Biochemist: The target is a helix-turn-helix transcriptional regulator from Desulfobacter.

Target sequence: MSIKETLSVKLEKEYGPVTFGRALWAYRKGEEMTQTELAQALGISSSSLCDLEKGRTIPTVRRAAKIAKQLGQSEKMWVQLAVQDSFTDAGLNYRISVA

Starting antibody Fv, with heavy (HC) and light (LC) chains each numbered sequentially: VH: EVQLQESGPSLVKPSQTLSLTCSVTGDSVTSQDWSWIRKFPGNKLEYMGYISSSGSTYYHPSLKSRISITRDTSKNQHYLQLSSVTTEDTATYYCANHTMRYWGEGTLVTVSA VL: DIVLTQSPATLSVTPGDSVSLSCRASQSIFSNLHWYQQKSHESPRLLIKYAMFRVSGIPSRFSGSGSGTDFTLSINSVETEDFGMYFCQQRYNLPWTFGGGTKLEIK

The predicted pose of the binder on its target:
């Protein structure tokens, strides 16, 4: 399920390609949750959630899949975002997809 | 501050199509997902489906062949149609917002010959 | 479909009693469990979101706990306005489902 189609389109228009952190922020806002609430639901600290949302931390594939599972969201999409973030962080201009 | 109100006929004959309107005030019908839920006699609640902000729909699998959720952005309304009704479709019908924090008042629809 | 089983079906209490209502999920839904109150002739009212977070305007005597498959709604010192139906709901996997409800009634 993950990011709603409309939200994803809006984010791409306003901010360029969607990042894992931007998508997580958008999910939280759409569910009307505070950072503390989502962090508690995920079993992580509020500071860890903030780092993820701001892009200061890029989750591993395993962590991205776990977050997606905990939220009842598409693992494929959330893992794809995390992997793309890793490429971008490395300065690589590849656009990846998960089949 | 979002307000929702269901309207439509309270009596429908078997085999006909049940049609309901949800009027939205305090928010745009395109701003979020909007849901339909029904409550059967005996206090059983069933989630029926939604229409998303983009106009995409989800329908409960048991209703998929009979249900349609649509909207009219100019009237700020969304609609439920349920075809080929039987007495088992007698229920109070509600519309609600994405998080189901705001619900309409509900409208009882009786399916009877 | 994820089945939510609420117990007891009916709970008879005197105002001032403290009570706990149970909801069990047929599989782990993590914290994706929400609680509603529905009084006679009213629409459902969201009380608790994501297992434990009280919605703005809900009295502090309501609290939620649990994760995974076992969830509890607690009402500390029941007031006369609290009598009615209580439903749990999961919004973890589609179709989203509700429990069968617990009727809280005056003894």
């Amino acid at each position: 399920m993950s990011i709603k189609e409309t939200l994803s389109v809006k984010l791409e228009k306003e901010y360029g390609p969607v990042t894992f952190g931007r998508a997580l922020w958008a999910y939280r806002k759409g569910e009307e949750m505070t950072q503390t609430e989502l962090a508690q639901a995920l079993g992580i600290s509020s500071s860890s959630l903030c780092d993820l949302e701001k892009g200061r931390t890029i989750p591993t594939v395993r962590r991205a899949a776990k977050i997606a599972k905990q939220l009842g969201q598409s693992e494929k999409m959330w893992v794809q975002l995390a992997v793309q973030d890793s490429f971008t962080d490395a300065g690589l201009n590849y656009r990846i997809s998960v089949a | 501050e979002v307000q929702l109100q269901e309207s439509g006929p309270s009596l429908v004959k078997p085999s006909q199509t049940l049609s309901l309107t949800c009027s939205v005030t305090g928010d745009s019908v395109t701003s979020q997902d909007w849901s339909w839920i029904r409550k059967f006699p005996g206090n059983k609640l069933e989630y029926m489906g939604y229409i998303s902000s983009s106009g995409s729909t989800y329908y409960h699998p048991s209703l998929k062949s009979r249900i349609s959720i649509t909207r009219d952005t100019s009237k700020n309304q969304h609609y439920l149609q349920l075809s080929s009704v039987t007495t088992e479709d007698t229920a109070t019908y509600y519309c609600a917002n994405h998080t189901m924090r705001y619900w309409g008042e509900g409208t009882l629809v009786t399916v009877s010959a | 479909d994820i089945v939510l089983t609420q117990s007891p079906a009916t709970l008879s209490v005197t105002p001032g009693d403290s009570v706990s209502l149970s909801c069990r999920a047929s599989q782990s839904i993590f914290s994706n469990l929400h609680w509603y109150q529905q009084k006679s002739h009213e629409s459902p009212r969201l009380l608790i979101k994501y297992a434990m977070f009280r919605v703005s305007g809900i009295p502090s005597r309501f609290s939620g706990s649990g994760s995974g498959t076992d969830f509890t709604l607690s009402i500390n010192s029941v007031e006369t306005e609290d009598f009615g139906m209580y439903f749990c709901q999961q919004r973890y996997n589609l179709p989203w489902t509700f429990g069968g409800g617990t009727k809280l009634e005056i003894k």

Structural biologist: All the structures and binding outcomes we discuss are computed predictions, not measurements.

Biochemist: What does LC F53I, in CDR-L2, do?

Structural biologist: It is predicted to be deleterious. LC F53 lies against target E37 and Q40, both helical residues, whereas the mutant cannot be placed reliably. A flat ring may cover those long side chains better than branched isoleucine does. The starting design remains the current lead.

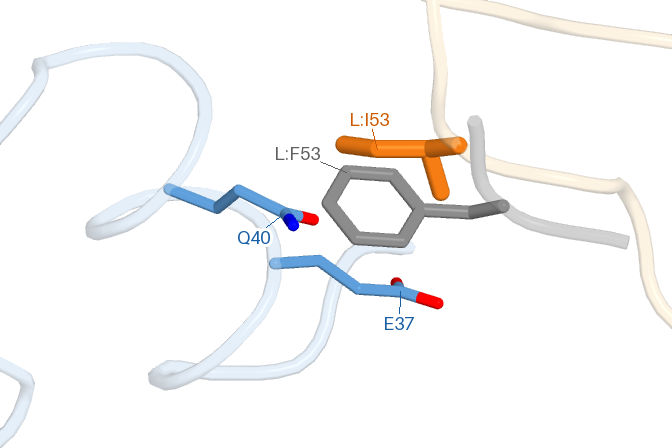
LC F53I beside target E37 and Q40, with the old side chain gray, the new one orange and target residues blue. Dashes in these pictures mark polar contacts in a single prediction; a bond that most other predictions lack is treated as absent in the text.

Biochemist: How about LC Y50D with LC Y92W, in CDR-L2 and CDR-L3?

Structural biologist: The modelled interaction gets much weaker. LC Y50 hydrogen-bonds to target E31 and rests on M33, while LC Y92 bonds to the target K69 backbone and contacts G72. The mutant has no dependable pose. Aspartate could repel E31, and tryptophan lacks tyrosine's hydroxyl, but the two effects cannot be separated.

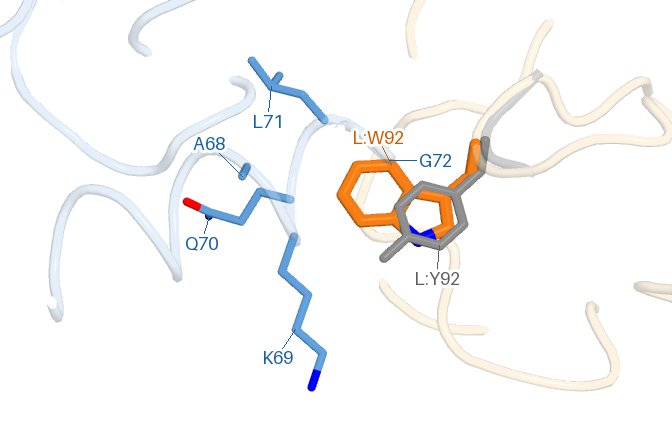
LC Y92W, overlaid on the earlier design's pose, near target K69, L71 and G72.

Biochemist: And HC S53P in CDR-H2, together with LC F30Y in CDR-L1?

Structural biologist: That pair is expected to help, and it becomes the current lead. Proline gives up the serine's hydrogen bond to target T6 and makes no consistent contact here. LC Y30 lies against target K69 and Q70, as phenylalanine did. The pose shifts, but the contacts don't explain the gain, and neither edit can take sole credit.

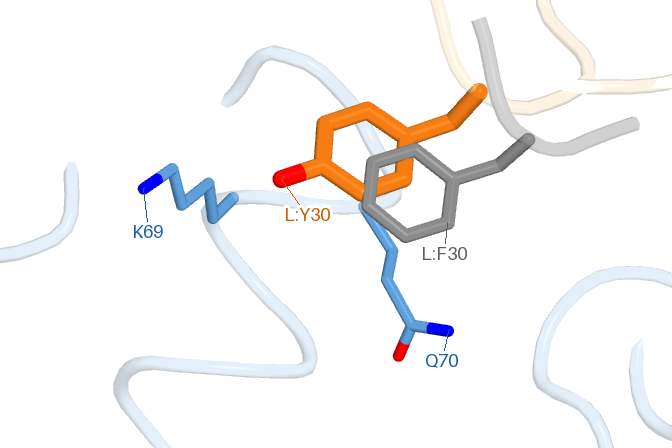
LC F30Y against target K69 and Q70.

Biochemist: What happens with LC Y30V plus LC R91W, in CDR-L3?

Structural biologist: The mutant scores far below the current lead. Valine removes the ring covering target K69 and Q70, and tryptophan cannot replace the arginine's salt bridge to target E31. Either loss could matter, and the new placement is too uncertain to interpret.

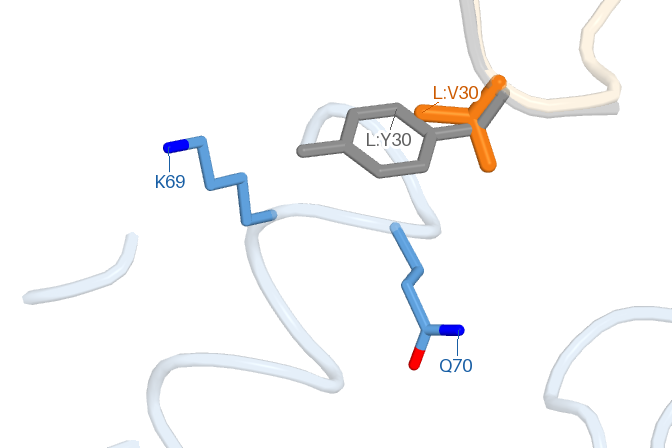
LC Y30V, overlaid on the earlier design's pose, beside target K69 and Q70.

Biochemist: What about LC Y50F with LC F53K?

Structural biologist: They are computed to be strongly unfavorable, and no trustworthy pose emerges. LC F50 lacks the hydroxyl for bonding to target E31, while LC K53 removes the ring over target E37 and Q40. Lysine might seem suited to a nearby glutamate, but any such attraction fails to rescue this pair.

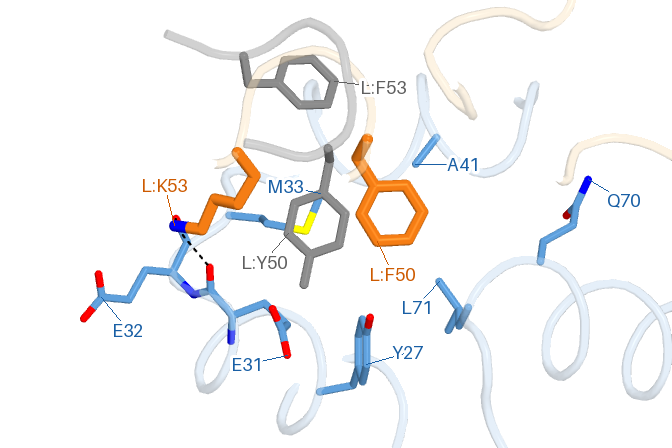
LC Y50F and LC F53K with target residues including Y27, E31, M33 and A41.

Biochemist: How does LC Y50W fare?

Structural biologist: The modelled interaction gets stronger, making this the current lead. Tyrosine contacted target E31 and M33. In a shifted pose, tryptophan keeps M33 and reaches target Y27 and L71, though without the E31 hydrogen bond in this model. The larger ring probably buries more of this hydrophobic patch.

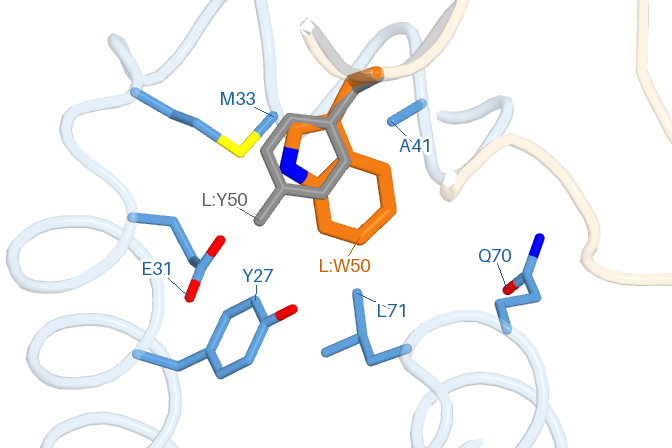
LC Y50W among target Y27, E31, M33 and L71.

Biochemist: And LC F53I on this background?

Structural biologist: It is expected to hurt here too. Phenylalanine now spans target M33, E37 and Q40, whereas isoleucine retains only E37. That supports the idea that this position needs a broad side chain, and phenylalanine stays.

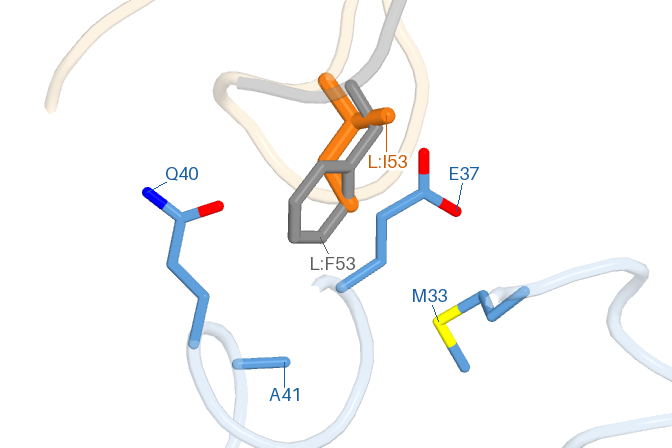
LC F53I beside target M33, E37 and Q40.

Biochemist: What does LC R91I do?

Structural biologist: It is predicted to be severely deleterious. Isoleucine cannot form the arginine's salt bridge with target E31, and the mutant finds no convincing placement. Since this is a single edit, it suggests that pairing with E31 helps anchor the interface.

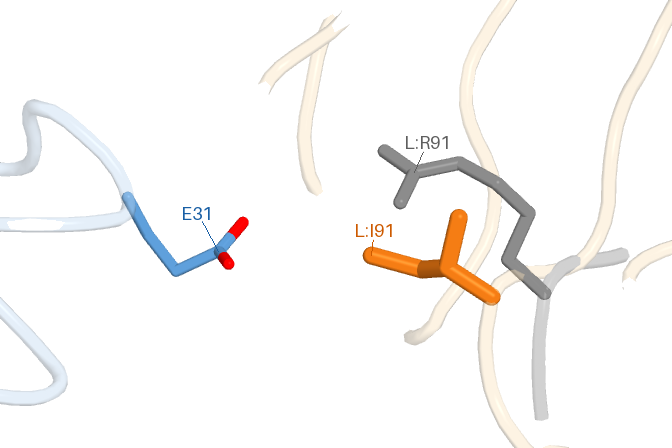
LC R91I next to target E31.

Biochemist: What about HC H98R, in CDR-H3?

Structural biologist: It scores above the current lead and replaces it. Histidine offered target E31 a hydrogen bond, while arginine forms a salt bridge there and also lies against target I3. Its length and more dependable positive charge probably suit this glutamate, which now pairs with an arginine from each chain.

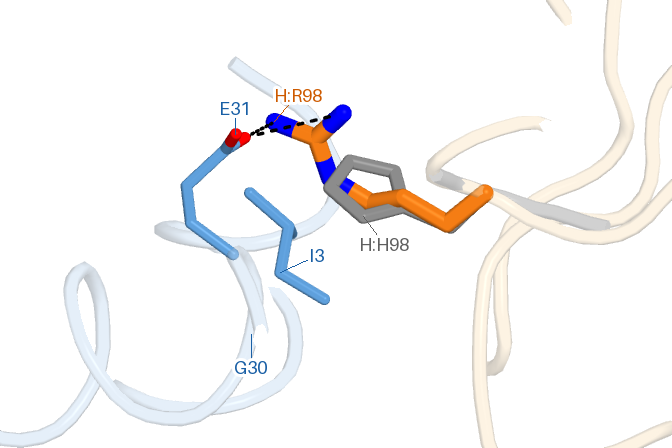
HC H98R with target I3, G30 and E31.

Biochemist: How do HC D33L in CDR-H1 and HC M100G in CDR-H3 work out together?

Structural biologist: They are computed to be favorable, and both carry forward into the current lead. HC D33, originally salt-bridged to target K4, by now only grazes target I3. Neither new residue contacts the target consistently, nor did the methionine. Elsewhere, HC R98 gains packing against target E31 and HC R101 against target E32, while LC W50 loses target L71. The benefit may be indirect, perhaps through CDR-H3 settling differently, and cannot be assigned to one edit.

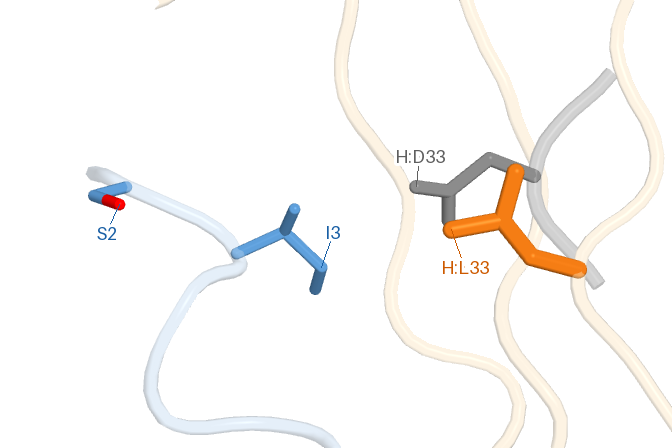
HC D33L near target S2 and I3.

Biochemist: What if LC Y30F and LC W50Y restore those starting residues?

Structural biologist: The modelled interaction becomes far weaker. LC F30 still covers target K69 and Q70. In the current lead, LC W50 packs against target Y27, E31 and M33 and now hydrogen-bonds to E31. Tyrosine keeps the E31 and M33 contacts but swaps packing on Y27 for a hydrogen bond, and HC R98 loses its packing against E31. This fits the earlier preference for tryptophan, although LC Y30F may contribute.

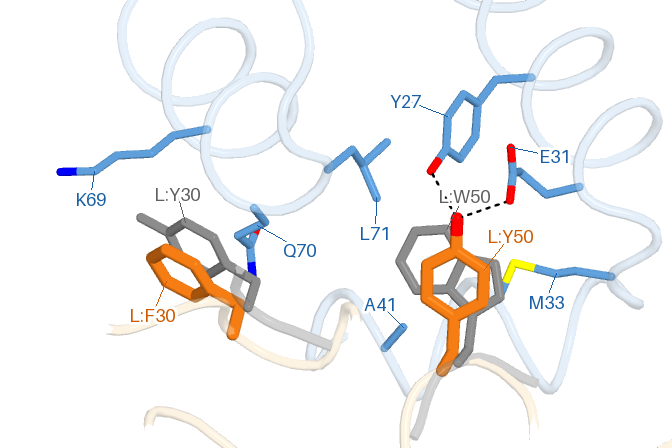
LC W50Y and LC Y30F with target Y27, E31, M33, K69 and Q70.

Biochemist: And LC S31T in CDR-L1 with LC N93S in CDR-L3?

Structural biologist: The pair is predicted to be neutral. Threonine brushes target A41, where serine made no regular contact, and LC S93 loses the asparagine's faint touch on target G72. LC W50 gains A41, but HC R101 loses packing on target E32 and LC F53 on target M33. These changes may offset one another, and the current lead stands.

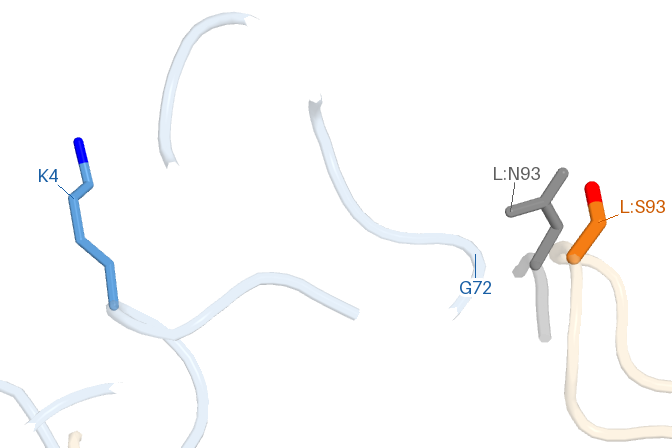
LC N93S near target K4 and G72.

Biochemist: What about LC S31T alone?

Structural biologist: It scores about level with the current lead and is not kept. The extra methyl group brings only a glancing contact with target A41, apparently too little to matter.

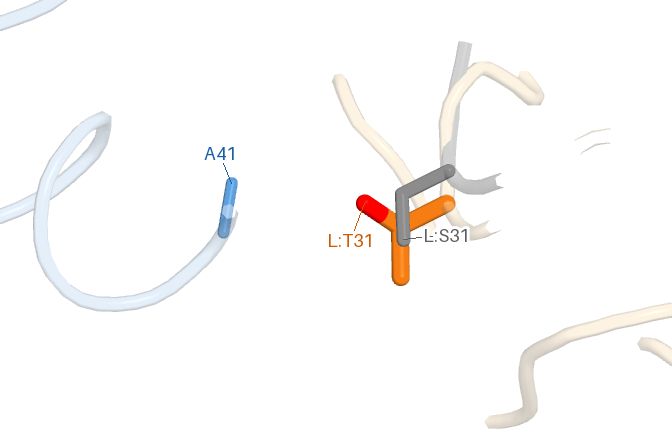
LC S31T beside target A41.

Biochemist: What does HC T99R, in CDR-H3, do?

Structural biologist: It is expected to hurt badly. Threonine fits against target E31 and E32 and hydrogen-bonds to E32. Arginine keeps that packing, forms a salt bridge with E32 and bonds to the target G30 backbone. However, HC R98 loses its packing on G30 and E31, and HC R101 on E32. A third arginine in this short stretch probably crowds its neighbors, costing more than it adds.

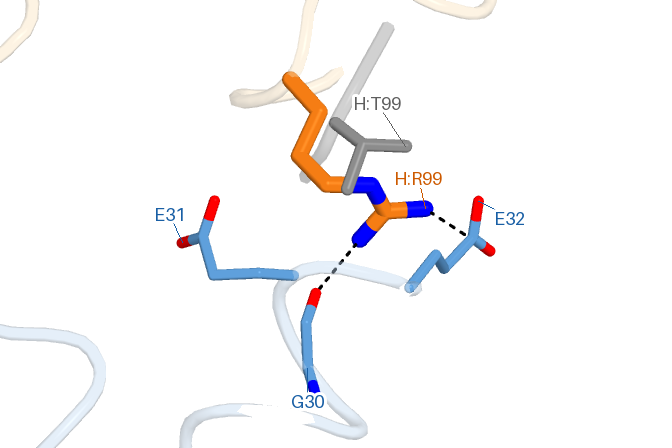
HC T99R with target G30, E31 and E32.

Biochemist: How about HC S54Y and HC S56I, both in CDR-H2?

Structural biologist: The modelled interaction is essentially unchanged, so neither is kept. Both serines only skim target T6. Tyrosine reaches target L11, isoleucine grazes target K10, and LC Y92 picks up packing on target K69. The added contacts may be too peripheral to count.

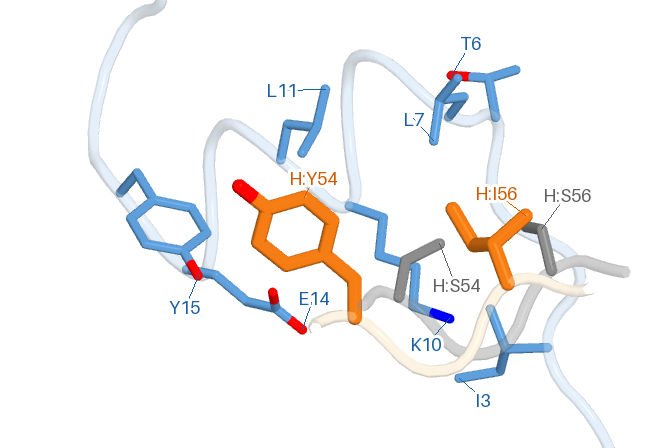
HC S54Y and HC S56I near target T6, K10 and L11.

Biochemist: And LC S31T with LC V55L, in CDR-L2?

Structural biologist: They are computed to make no real difference. Threonine again brushes target A41, and neither valine nor leucine at LC 55 holds a target contact. LC W50 gains A41 while LC F53 loses target M33, which looks like an even trade. The current lead stays.

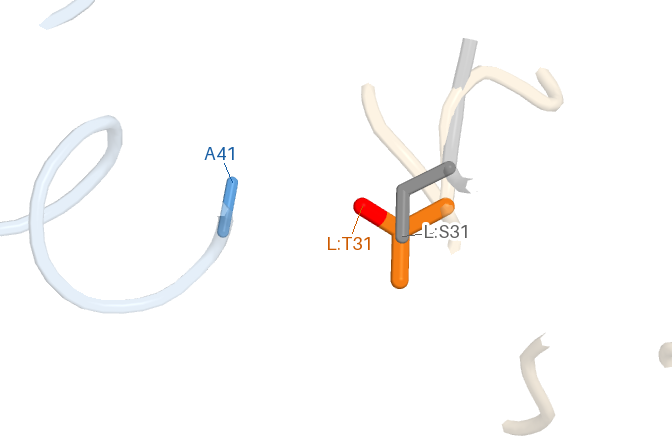
LC S31T near target A41.

Biochemist: Which design comes out best overall?

Structural biologist: The one carrying HC D33L, S53P, H98R and M100G with LC F30Y and Y50W. It scores far above the start, and its interface is predicted with confidence.

Final sequence: VH: EVQLQESGPSLVKPSQTLSLTCSVTGDSVTSQLWSWIRKFPGNKLEYMGYISPSGSTYYHPSLKSRISITRDTSKNQHYLQLSSVTTEDTATYYCANRTGRYWGEGTLVTVSA VL: DIVLTQSPATLSVTPGDSVSLSCRASQSIYSNLHWYQQKSHESPRLLIKWAMFRVSGIPSRFSGSGSGTDFTLSINSVETEDFGMYFCQQRYNLPWTFGGGTKLEIK

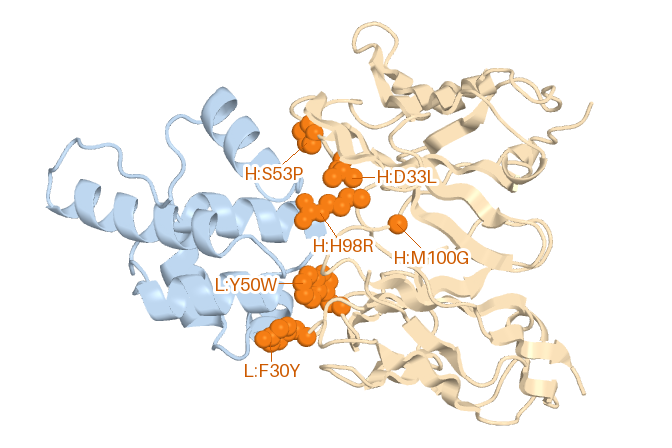
The whole final complex, with the target pale blue, the binder pale orange and side chains that differ from the start as orange spheres.

Biochemist: So what does this target want from a binder?

Structural biologist: The predictions favor well-placed positive charges around its glutamates. LC R91 and HC R98 pair with target E31, HC R101 with target E32, and framework LC K49 with target E37. Among the CDR-H3 arginines, a small polar threonine is preferred at HC 99.

They also favor broad aromatic rings alongside those charges, especially LC W50 over target Y27, E31 and M33, and LC F53 across target M33, E37 and Q40. LC Y30 covers target K69 and Q70, and LC Y92 bonds to the K69 backbone, though neither tyrosine's role is isolated by a single edit.

The predictions argue against removing the charge at LC 91, shrinking the rings at LC 50 or 53, or crowding HC 99 with another arginine. Extra bulk at LC 31 and 55 or HC 54 and 56 brings no expected gain.